# Substitutions in an antibody Fv modelled against an ABM domain-containing protein

The starting design was an antibody Fv that lay across a largely helical face of its target, an ABM domain-containing protein.

Target: MYMVIRKYTRVRSVADAARRAKSGIGQILRQSPGFRSYYVLDGGDGVGVAVMIFEDRESASAANAKVLEFVQASLHDLDLGDPEIIAGEILVNIERDASSGMRCP

Starting design: VH: QVQLVQSGGEVKKPGASVKVSCKASGYNFTTGGMSWVRQAPGQGLEWMGWIDHKSGSTKYAQKVQGRVSMTIDTHTSTANMELRSLRSDDTAVYYCAKELRDKIGGGSLYIILVWGQGTTVTVSS VL: DVVMTQSPLSLPVTLGQPASISCRSSQSLVNSDGDTGLSWFQQRPGQSPRRLIYKLSVQSSGVPDRFSGSGSGTDFTLKISRVEAEDVGVYYCMQTLQLPRTFGGGTKVEIK

Backbone model:
């Protein structure tokens, strides 16, 4: 499993960005091979963080480019700038139902 | 919709200059860069140069180094390319092409998002 | 500079049959993250280029599924699974790993 974290600072309205991301980016991600989960959080003080989880790096890489295109085209009025990006293989994944055998780290 | 709309075609004499503009709509110059590419009649694509949107840093192809200037105006969302001391072999269709920086980790990679419609520049005496 | 070599220069094709275009780079196009900076463009007669494939194998939105990209760090292939009349044009590979950006010489696809 692979995680991509995108941190934006100086976001004028994290709530507005999250609402628009839910409908637009959500649709892109649901159609993306290997997509697992998407989270957007408000970090306070104009900080917005998006978290995407995929089955593997290749799936994450393909989807990241499509999300970036959407942000450029549809969220440009929010003036989001360049995000700080942290991405990597998930080494530890603990969930309430970890005994189900449905997940691979 | 992201579009790049270029200025109209031009006819110039040798020794003159030409300025081709490229205006973005549905897109801001917040990240990535702009490539300029030309295509002489019946020929392939030739990269001319690139400008970074954030820093304004440029890189030019050796063939046009010293004769070309590329600028970004973020207020109008317009990129400009000026080619000076025109020669007949500068006759071509000139394209702008928007690049996005596609970064997922420590590495870096660019992808082309969209091309402008092209601007025909004819240099004849 | 990274040299991009395309073959063939001309590719006559039969409607409904598969077609392949080859592109080779003088050095690896793989970055430190394992992503490949190779794109494919289609230029129909009288039009600007159109992106088909980026990052080696990622298909652009609105591009028919019959177009696919594959390859290694230096050898790349664009495939058309079943050629249609609208596929006539010139196809270019391009590397965007480093400056200067460089293109292949182009492959002219035409119906036999």
């Amino acid at each position: 499993m692979y995680m991509v974290i995108r941190k934006y600072t100086r976001v004028r309205s994290v709530a507005d960005a999250a609402r628009r991301a839910k409908s637009g980016i959500g649709q892109i991600l649901r159609q993306s091979p290997g997509f697992r989960s998407y989270y957007v959080l408000d970090g306070g003080d104009g900080v917005g963080v998006a978290v995407m989880i995929f089955e593997d790096r290749e799936s994450a890489s393909a989807a990241n480019a499509k999300v970036l295109e959407f942000v450029q085209a549809s969220l440009h009025d929010l003036d989001l700038g360049d995000p700080e990006i942290i991405a990597g293989e998930i080494l530890v994944n603990i969930e309430r139902d970890a005994s189900s055998g449905m997940r691979c780290p | 919709q992201v579009q790049l709309v270029q200025s109209g075609g031009e006819v110039k004499k040798p020794g003159a200059s030409v300025k081709v503009s490229c205006k973005a709509s549905g897109y801001n110059f917040t990240t990535g860069g702009m490539s300029w590419v030309r295509q002489a009649p019946g020929q392939g694509l030739e990269w001319m140069g690139w400008i970074d949107h954030k820093s304004g840093s440029t890189k030019y192809a050796q063939k046009v180094q010293g004769r070309v200037s590329m600028t970004i105006d973020t207020h109008t969302s317009t990129a400009n390319m000026e080619l000076r001391s025109l020669r007949s072999d500068d006759t071509a269709v000139y394209y702008c092409a928007k690049e996005l920086r596609d970064k997922i980790g420590g590495g870096s990679l660019y992808i082309i998002l969209v091309w402008g419609q092209g601007t025909t520049v004819t240099v004849s005496s | 500079d990274v040299v991009m070599t395309q073959s063939p220069l001309s590719l006559p094709v039969t409607l409904g049959q598969p077609a392949s275009i080859s592109c080779r780079s003088s050095q690896s196009l793989v970055n430190s993250d394992g992503d490949t900076g190779l794109s494919w463009f289609q230029q129909r007669p009288g039009q600007s280029p159109r992106r088909l494939i980026y990052k080696l194998s990622v298909q652009s939105s609105g591009v028919p599924d019959r177009f696919s990209g594959s390859g290694s760090g230096t050898d790349f292939t664009l495939k058309i699974s079943r050629v249609e009349a609208e596929d006539v044009g010139v196809y270019y590979c391009m590397q965007t790993l480093q400056l200067p950006r460089t293109f292949g010489g182009g492959t002219k696809v035409e119906i036999k």

All structures and outcomes here reflect a computational prediction of the interface, not a laboratory measurement. Binder residues carry the prefix H: (heavy) or L: (light), target residues have none, and numbering is sequential along each chain.

CDR-H3 occupied the centre, with H:Leu100 against Leu68, Glu69 and Gln72, H:Asp102 hydrogen-bonded to Asn64, and H:Ile104 reaching the strand residue Val4. The light chain supplied salt bridges from L:Asp35 to Arg57 and from L:Arg51 to Glu69, while CDR-H1 met Gln72 and His76. This design was the first baseline, the best design so far, on which each variant was built.

## 1. H:K103I and L:K55S

H:Lys103 had hydrogen-bonded to Asn64 through its backbone, and L:Lys55 to the side chain and backbone of Ser61. With H:K103I and L:K55S, predicted association was strongly disfavored relative to the baseline, which was retained. No reliable pose emerged. Serine may have been too short to reach Ser61, but the two changes were not separated.

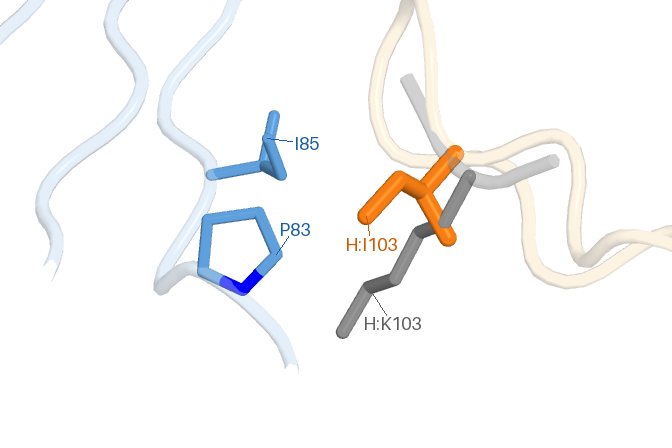
H:K103I near Pro83 and Ile85, with the old side chain gray, the new one orange and target residues blue. In every panel, a dashed line is a polar contact in that particular model; the text counts only contacts that most of the models share.

## 2. H:I111F

H:I111F enlarged a CDR-H3 residue that had only grazed Ala65 and Glu69. The variant was predicted to bind more tightly and became the baseline. H:Phe111 packed against Ala65, Leu68 and Glu69, and L:Tyr54 gained a hydrogen bond to Glu69, although L:Gly34 lost its bond to Arg57. The ring probably covered helix surface that isoleucine could scarcely reach.

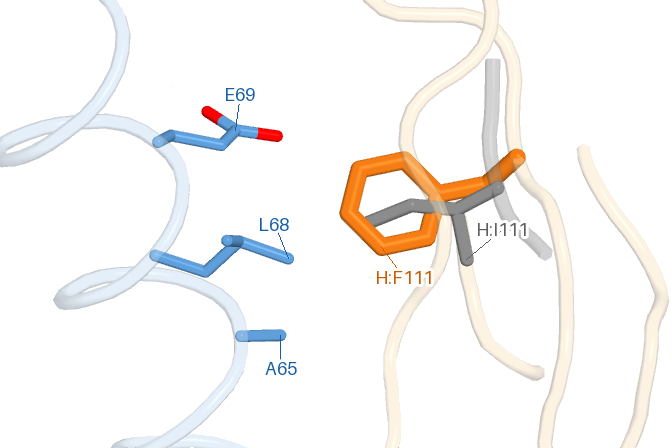
H:I111F beside Ala65, Leu68 and Glu69.

## 3. H:I104L

H:I104L moved the branch point of a side chain resting on Val4, Ala60 and Ser61. In silico, affinity was about unchanged, and isoleucine was kept. Leucine still touched Val4 and Ser61 but exchanged Ala60 for Asn64 and Ala87. This site between helix and strands apparently accepted either aliphatic shape.

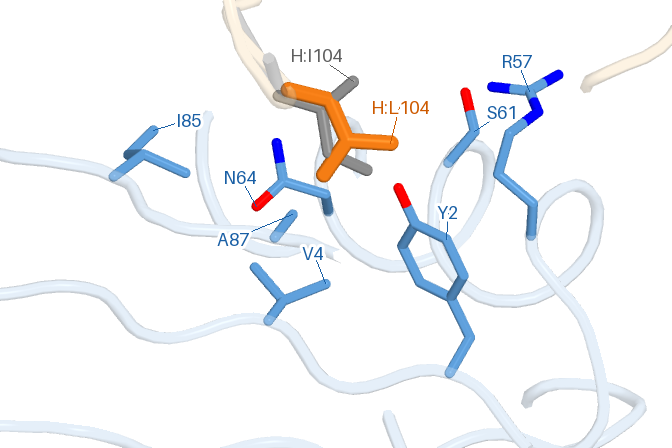
H:I104L among Tyr2, Val4, Arg57, Ser61, Asn64, Ile85 and Ala87.

## 4. H:D102K

H:D102K reversed the charge of the CDR-H3 residue bonded to Asn64. After this change, the binder was expected to hold the target far more loosely, and the baseline stood. The variant could not be placed with confidence. Lysine is long and cannot accept a hydrogen bond as aspartate does, so it probably fitted poorly beside Asn64.

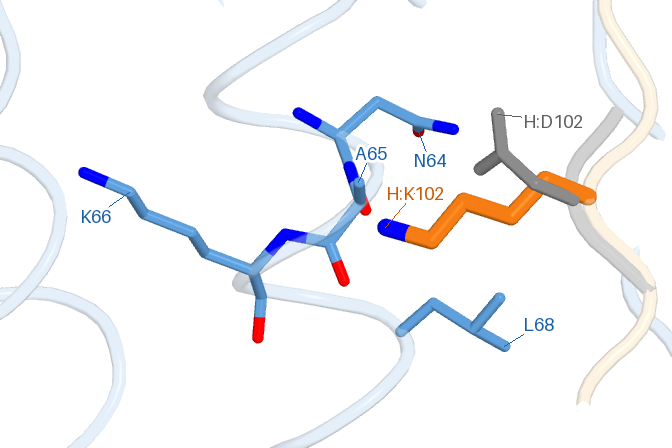
H:D102K laid onto the earlier pose, with Asn64, Ala65, Lys66 and Leu68.

## 5. H:D102T

The H:D102T variant replaced the same partner of Asn64 with a neutral, branched residue. It was the weaker binder in the prediction and was set aside. Threonine touched Ala65 but made no bond to Asn64. H:Leu100 and H:Phe111 both lost Leu68, while H:Arg101 gained a salt bridge to Asp82. The aspartate's hydrogen bond may therefore have helped seat the surrounding loop.

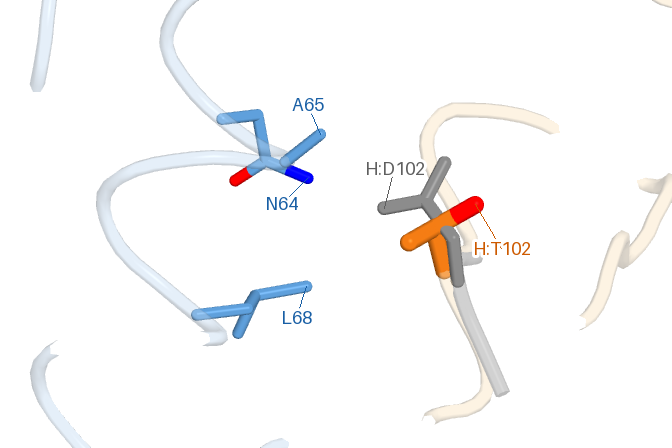
H:D102T beside Asn64, Ala65 and Leu68.

## 6. H:K103H and L:V58Y

In the baseline, H:Lys103 lightly touched Asn64 and Ile85, and L:Val58 of CDR-L2 lay against Ala62 and Lys66. The computed effect of H:K103H with L:V58Y on binding was strongly negative, and neither was kept. Histidine packed against Ile85, tyrosine retained only Ala62, and the pose shifted, with H:Phe111 losing Ala65 and Leu68. Either new ring could have displaced the central packing.

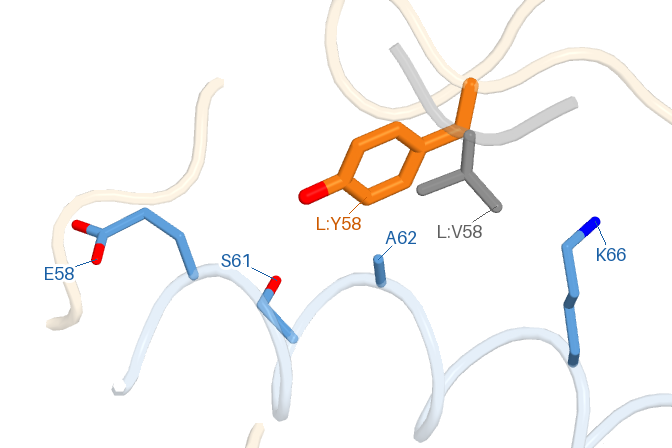
L:V58Y near Glu58, Ser61, Ala62 and Lys66.

## 7. H:L100D

H:L100D put a charge where leucine had packed against Leu68, Glu69 and Gln72. For this variant, modelled association was heavily disfavored, so leucine stayed. No dependable pose was obtained. A carboxylate here would probably have been costly to bury against Leu68 and repelled by Glu69.

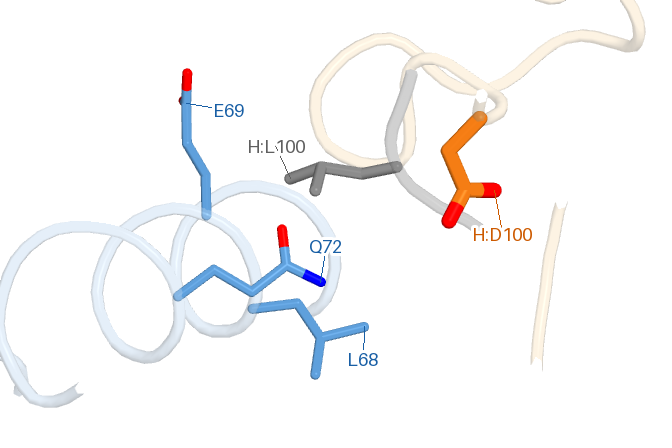
H:L100D beside Leu68, Glu69 and Gln72.

## 8. H:I104E and L:Y54F

H:I104E charged the residue lying on Val4, Ala60 and Ser61, while L:Y54F removed the hydroxyl of a framework tyrosine bonded to Glu69. The prediction flagged the pair as probably much looser than the baseline, and it was dropped. In a shifted pose, H:Glu104 made a backbone hydrogen bond with Ile85 but lay close to the like-charged Glu84, and L:Phe54 rested on Ala65. Glutamate plausibly suited the nonpolar site poorly, though the missing hydroxyl may also have mattered.

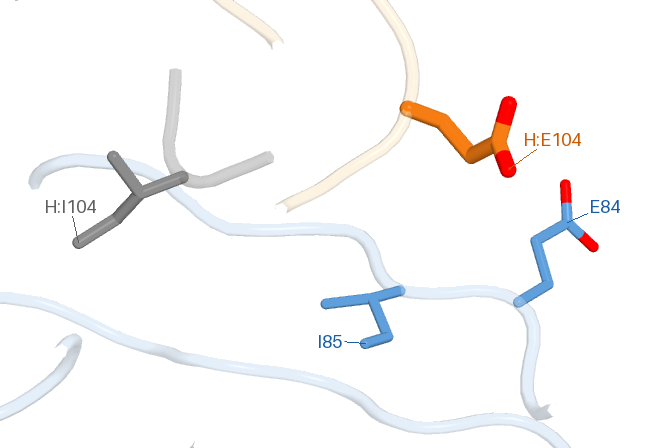
H:I104E near Glu84 and Ile85, with the old binder laid onto the new pose.

## 9. H:D102E and L:Y54S

H:D102E lengthened the acid bonded to Asn64, and L:Y54S shortened the residue that had packed against and bonded to Glu69. In silico, affinity fell sharply, leaving the baseline in place. The binding geometry was uncertain. Both new side chains could still form hydrogen bonds, but perhaps at unsuitable distances, and their individual effects were unknown.

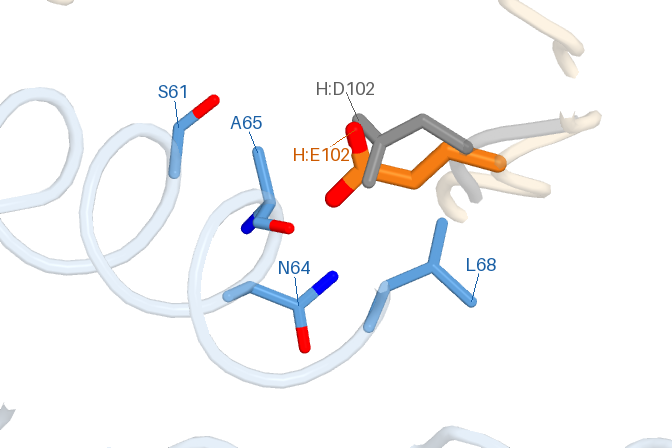
H:D102E laid onto the earlier pose, with Ser61, Asn64, Ala65 and Leu68.

## 10. H:F111G

H:F111G removed the side chain covering Ala65, Leu68 and Glu69. Afterwards, the binder's predicted hold was far looser, and phenylalanine was retained. No trustworthy pose resulted. Glycine, isoleucine and phenylalanine ranked in order of size, suggesting that filling this space mattered. Glycine may also have made the loop more flexible.

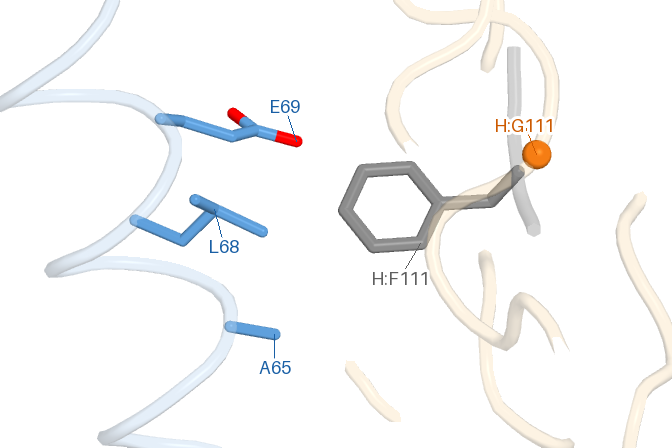
H:F111G laid onto the earlier pose, with Ala65, Leu68 and Glu69.

## 11. H:Y27F

The H:Y27F variant lacked the hydroxyl of a CDR-H1 tyrosine that had rested on Gln72. It was computed to be the stronger binder and became the baseline. The ring now touched Ala73, H:Asn28 packed against Gln72, and H:Asp102 regained Ala65, while L:Tyr54 lost its packing with Glu69. A less polar ring may have let CDR-H1 settle better, although these small rearrangements did not clearly explain the gain.

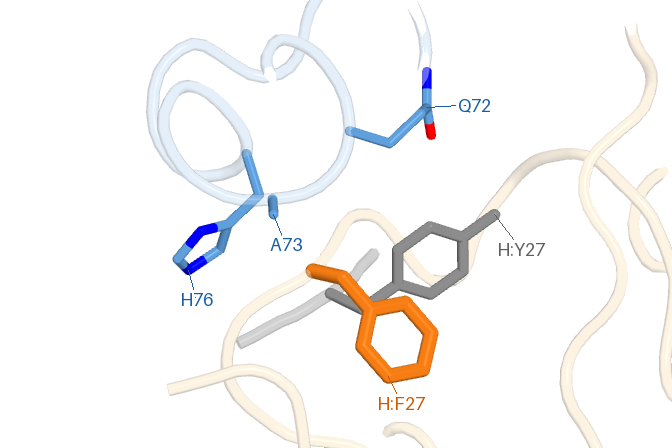
H:Y27F near Gln72, Ala73 and His76.

## 12. L:K55H

L:K55H replaced the CDR-L2 lysine bonded to the side chain and backbone of Ser61. Its predicted effect on binding was strongly negative, so lysine remained. Histidine merely brushed Ala65, and CDR-H3 lost contacts with Ala60, Asn64 and Glu69. The shorter, mostly neutral imidazole probably could not match the reach and hydrogen bonding of the lysine amine.

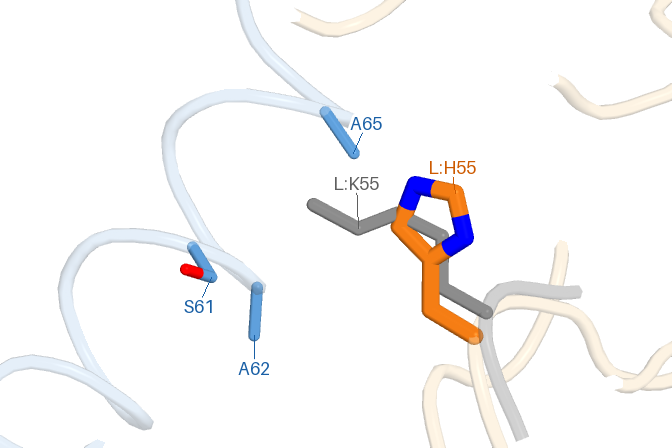
L:K55H near Ser61, Ala62 and Ala65.

## 13. H:N28R and H:L113W

H:Asn28 of CDR-H1 had met Gln72 through packing and a backbone hydrogen bond, and H:Leu113 of CDR-H3 had touched Glu69. For the binder carrying H:N28R and H:L113W, predicted association was favored over the baseline, and both changes were carried forward.

Arginine preserved the Gln72 contacts and extended along Leu80 and Gly81, hydrogen-bonding to the Leu80 backbone and forming a salt bridge with Asp82. Tryptophan spread over Glu69, Gln72 and Ala73, while H:Phe111 lost Leu68. Charge pairing with the acidic loop and broader coverage of the helix could both have helped, but neither change was tested alone.

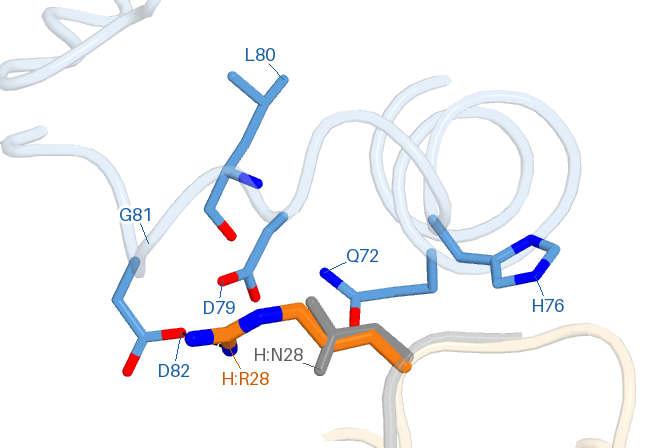
H:N28R with Gln72, His76, Asp79, Leu80, Gly81 and Asp82.

## 14. H:F27Y and H:K103Y

H:F27Y restored the hydroxyl to a ring that by now only skimmed Gln72, Ala73 and His76, and H:K103Y replaced the lysine whose backbone bonded to Asn64. The variant was predicted to bind more loosely and was not adopted. H:Tyr27 remained peripheral, whereas H:Tyr103 gave up Asn64, bonded to the Pro83 backbone and packed against Ile85. The result agreed with the earlier preference for H:Phe27, but the lost Asn64 bond could also have contributed.

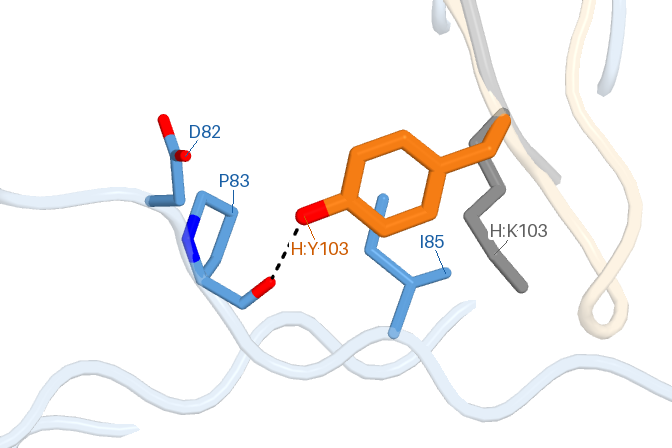
H:K103Y near Asp82, Pro83 and Ile85.

## 15. L:D33Y and L:V58W

L:Asp33 of CDR-L1 had bonded to Arg57 through its backbone, and L:Val58 had touched Ala62 and Lys66. In silico, L:D33Y with L:V58W greatly lowered affinity, and the baseline was kept. Tyrosine preserved the backbone bond, while tryptophan left Lys66 and lay against Pro33, Glu58, Ser59 and Ala62. These contacts did not account for the size of the loss. Removing a negative charge near Arg57 or adding bulk to CDR-L2 might have been responsible.

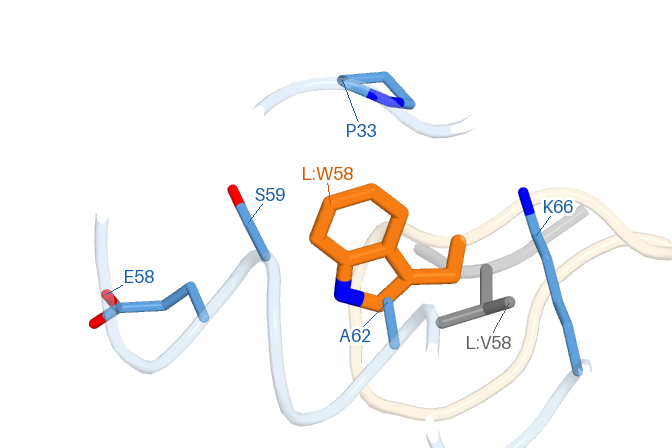
L:V58W among Pro33, Glu58, Ser59, Ala62 and Lys66.

## The final design and the target's preferences

Variant 13 was the best design overall, carrying H:Y27F, H:N28R, H:I111F and H:L113W. It was predicted to bind far better than the starting design, with a confidently modelled interface.

Final design: VH: QVQLVQSGGEVKKPGASVKVSCKASGFRFTTGGMSWVRQAPGQGLEWMGWIDHKSGSTKYAQKVQGRVSMTIDTHTSTANMELRSLRSDDTAVYYCAKELRDKIGGGSLYFIWVWGQGTTVTVSS VL: DVVMTQSPLSLPVTLGQPASISCRSSQSLVNSDGDTGLSWFQQRPGQSPRRLIYKLSVQSSGVPDRFSGSGSGTDFTLKISRVEAEDVGVYYCMQTLQLPRTFGGGTKVEIK

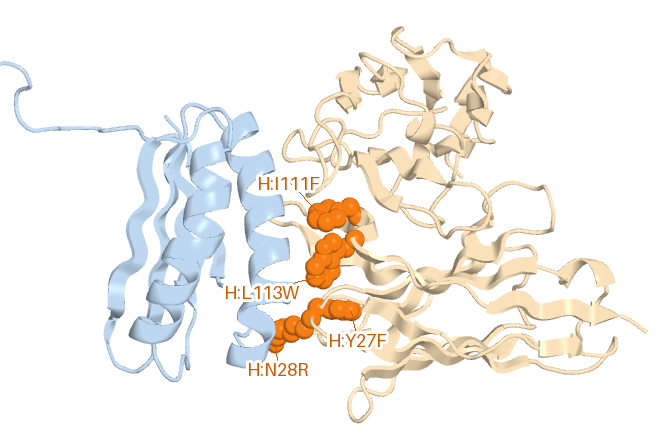
The final complex, with the target pale blue, the binder pale orange and side chains that differ from the start as orange spheres.

The predictions favored hydrophobic coverage of the target helix from Ala65 to Ala73, provided by H:Leu100 and the aromatic H:Phe111. They also favored phenylalanine over tyrosine at H:27 and, as a pair, a broad ring at H:113 with an arginine at H:28 reaching Asp82. Near Val4, either isoleucine or leucine served at H:104.

The polar contacts appeared to need particular side chains: a short acid at H:102 for Asn64 and a long amine at L:55 for Ser61. The salt bridges of L:Asp35 and L:Arg51 were present in the final design, but those residues were never varied.

The predictions argued against an acid at H:100, glycine at H:111, lysine or threonine at H:102, and histidine at L:55. Variants that replaced H:Lys103, L:Asp33 or L:Tyr54, put glutamate at H:102 or H:104, or placed a large aromatic at L:58 also fared worse, although that evidence came only from paired changes.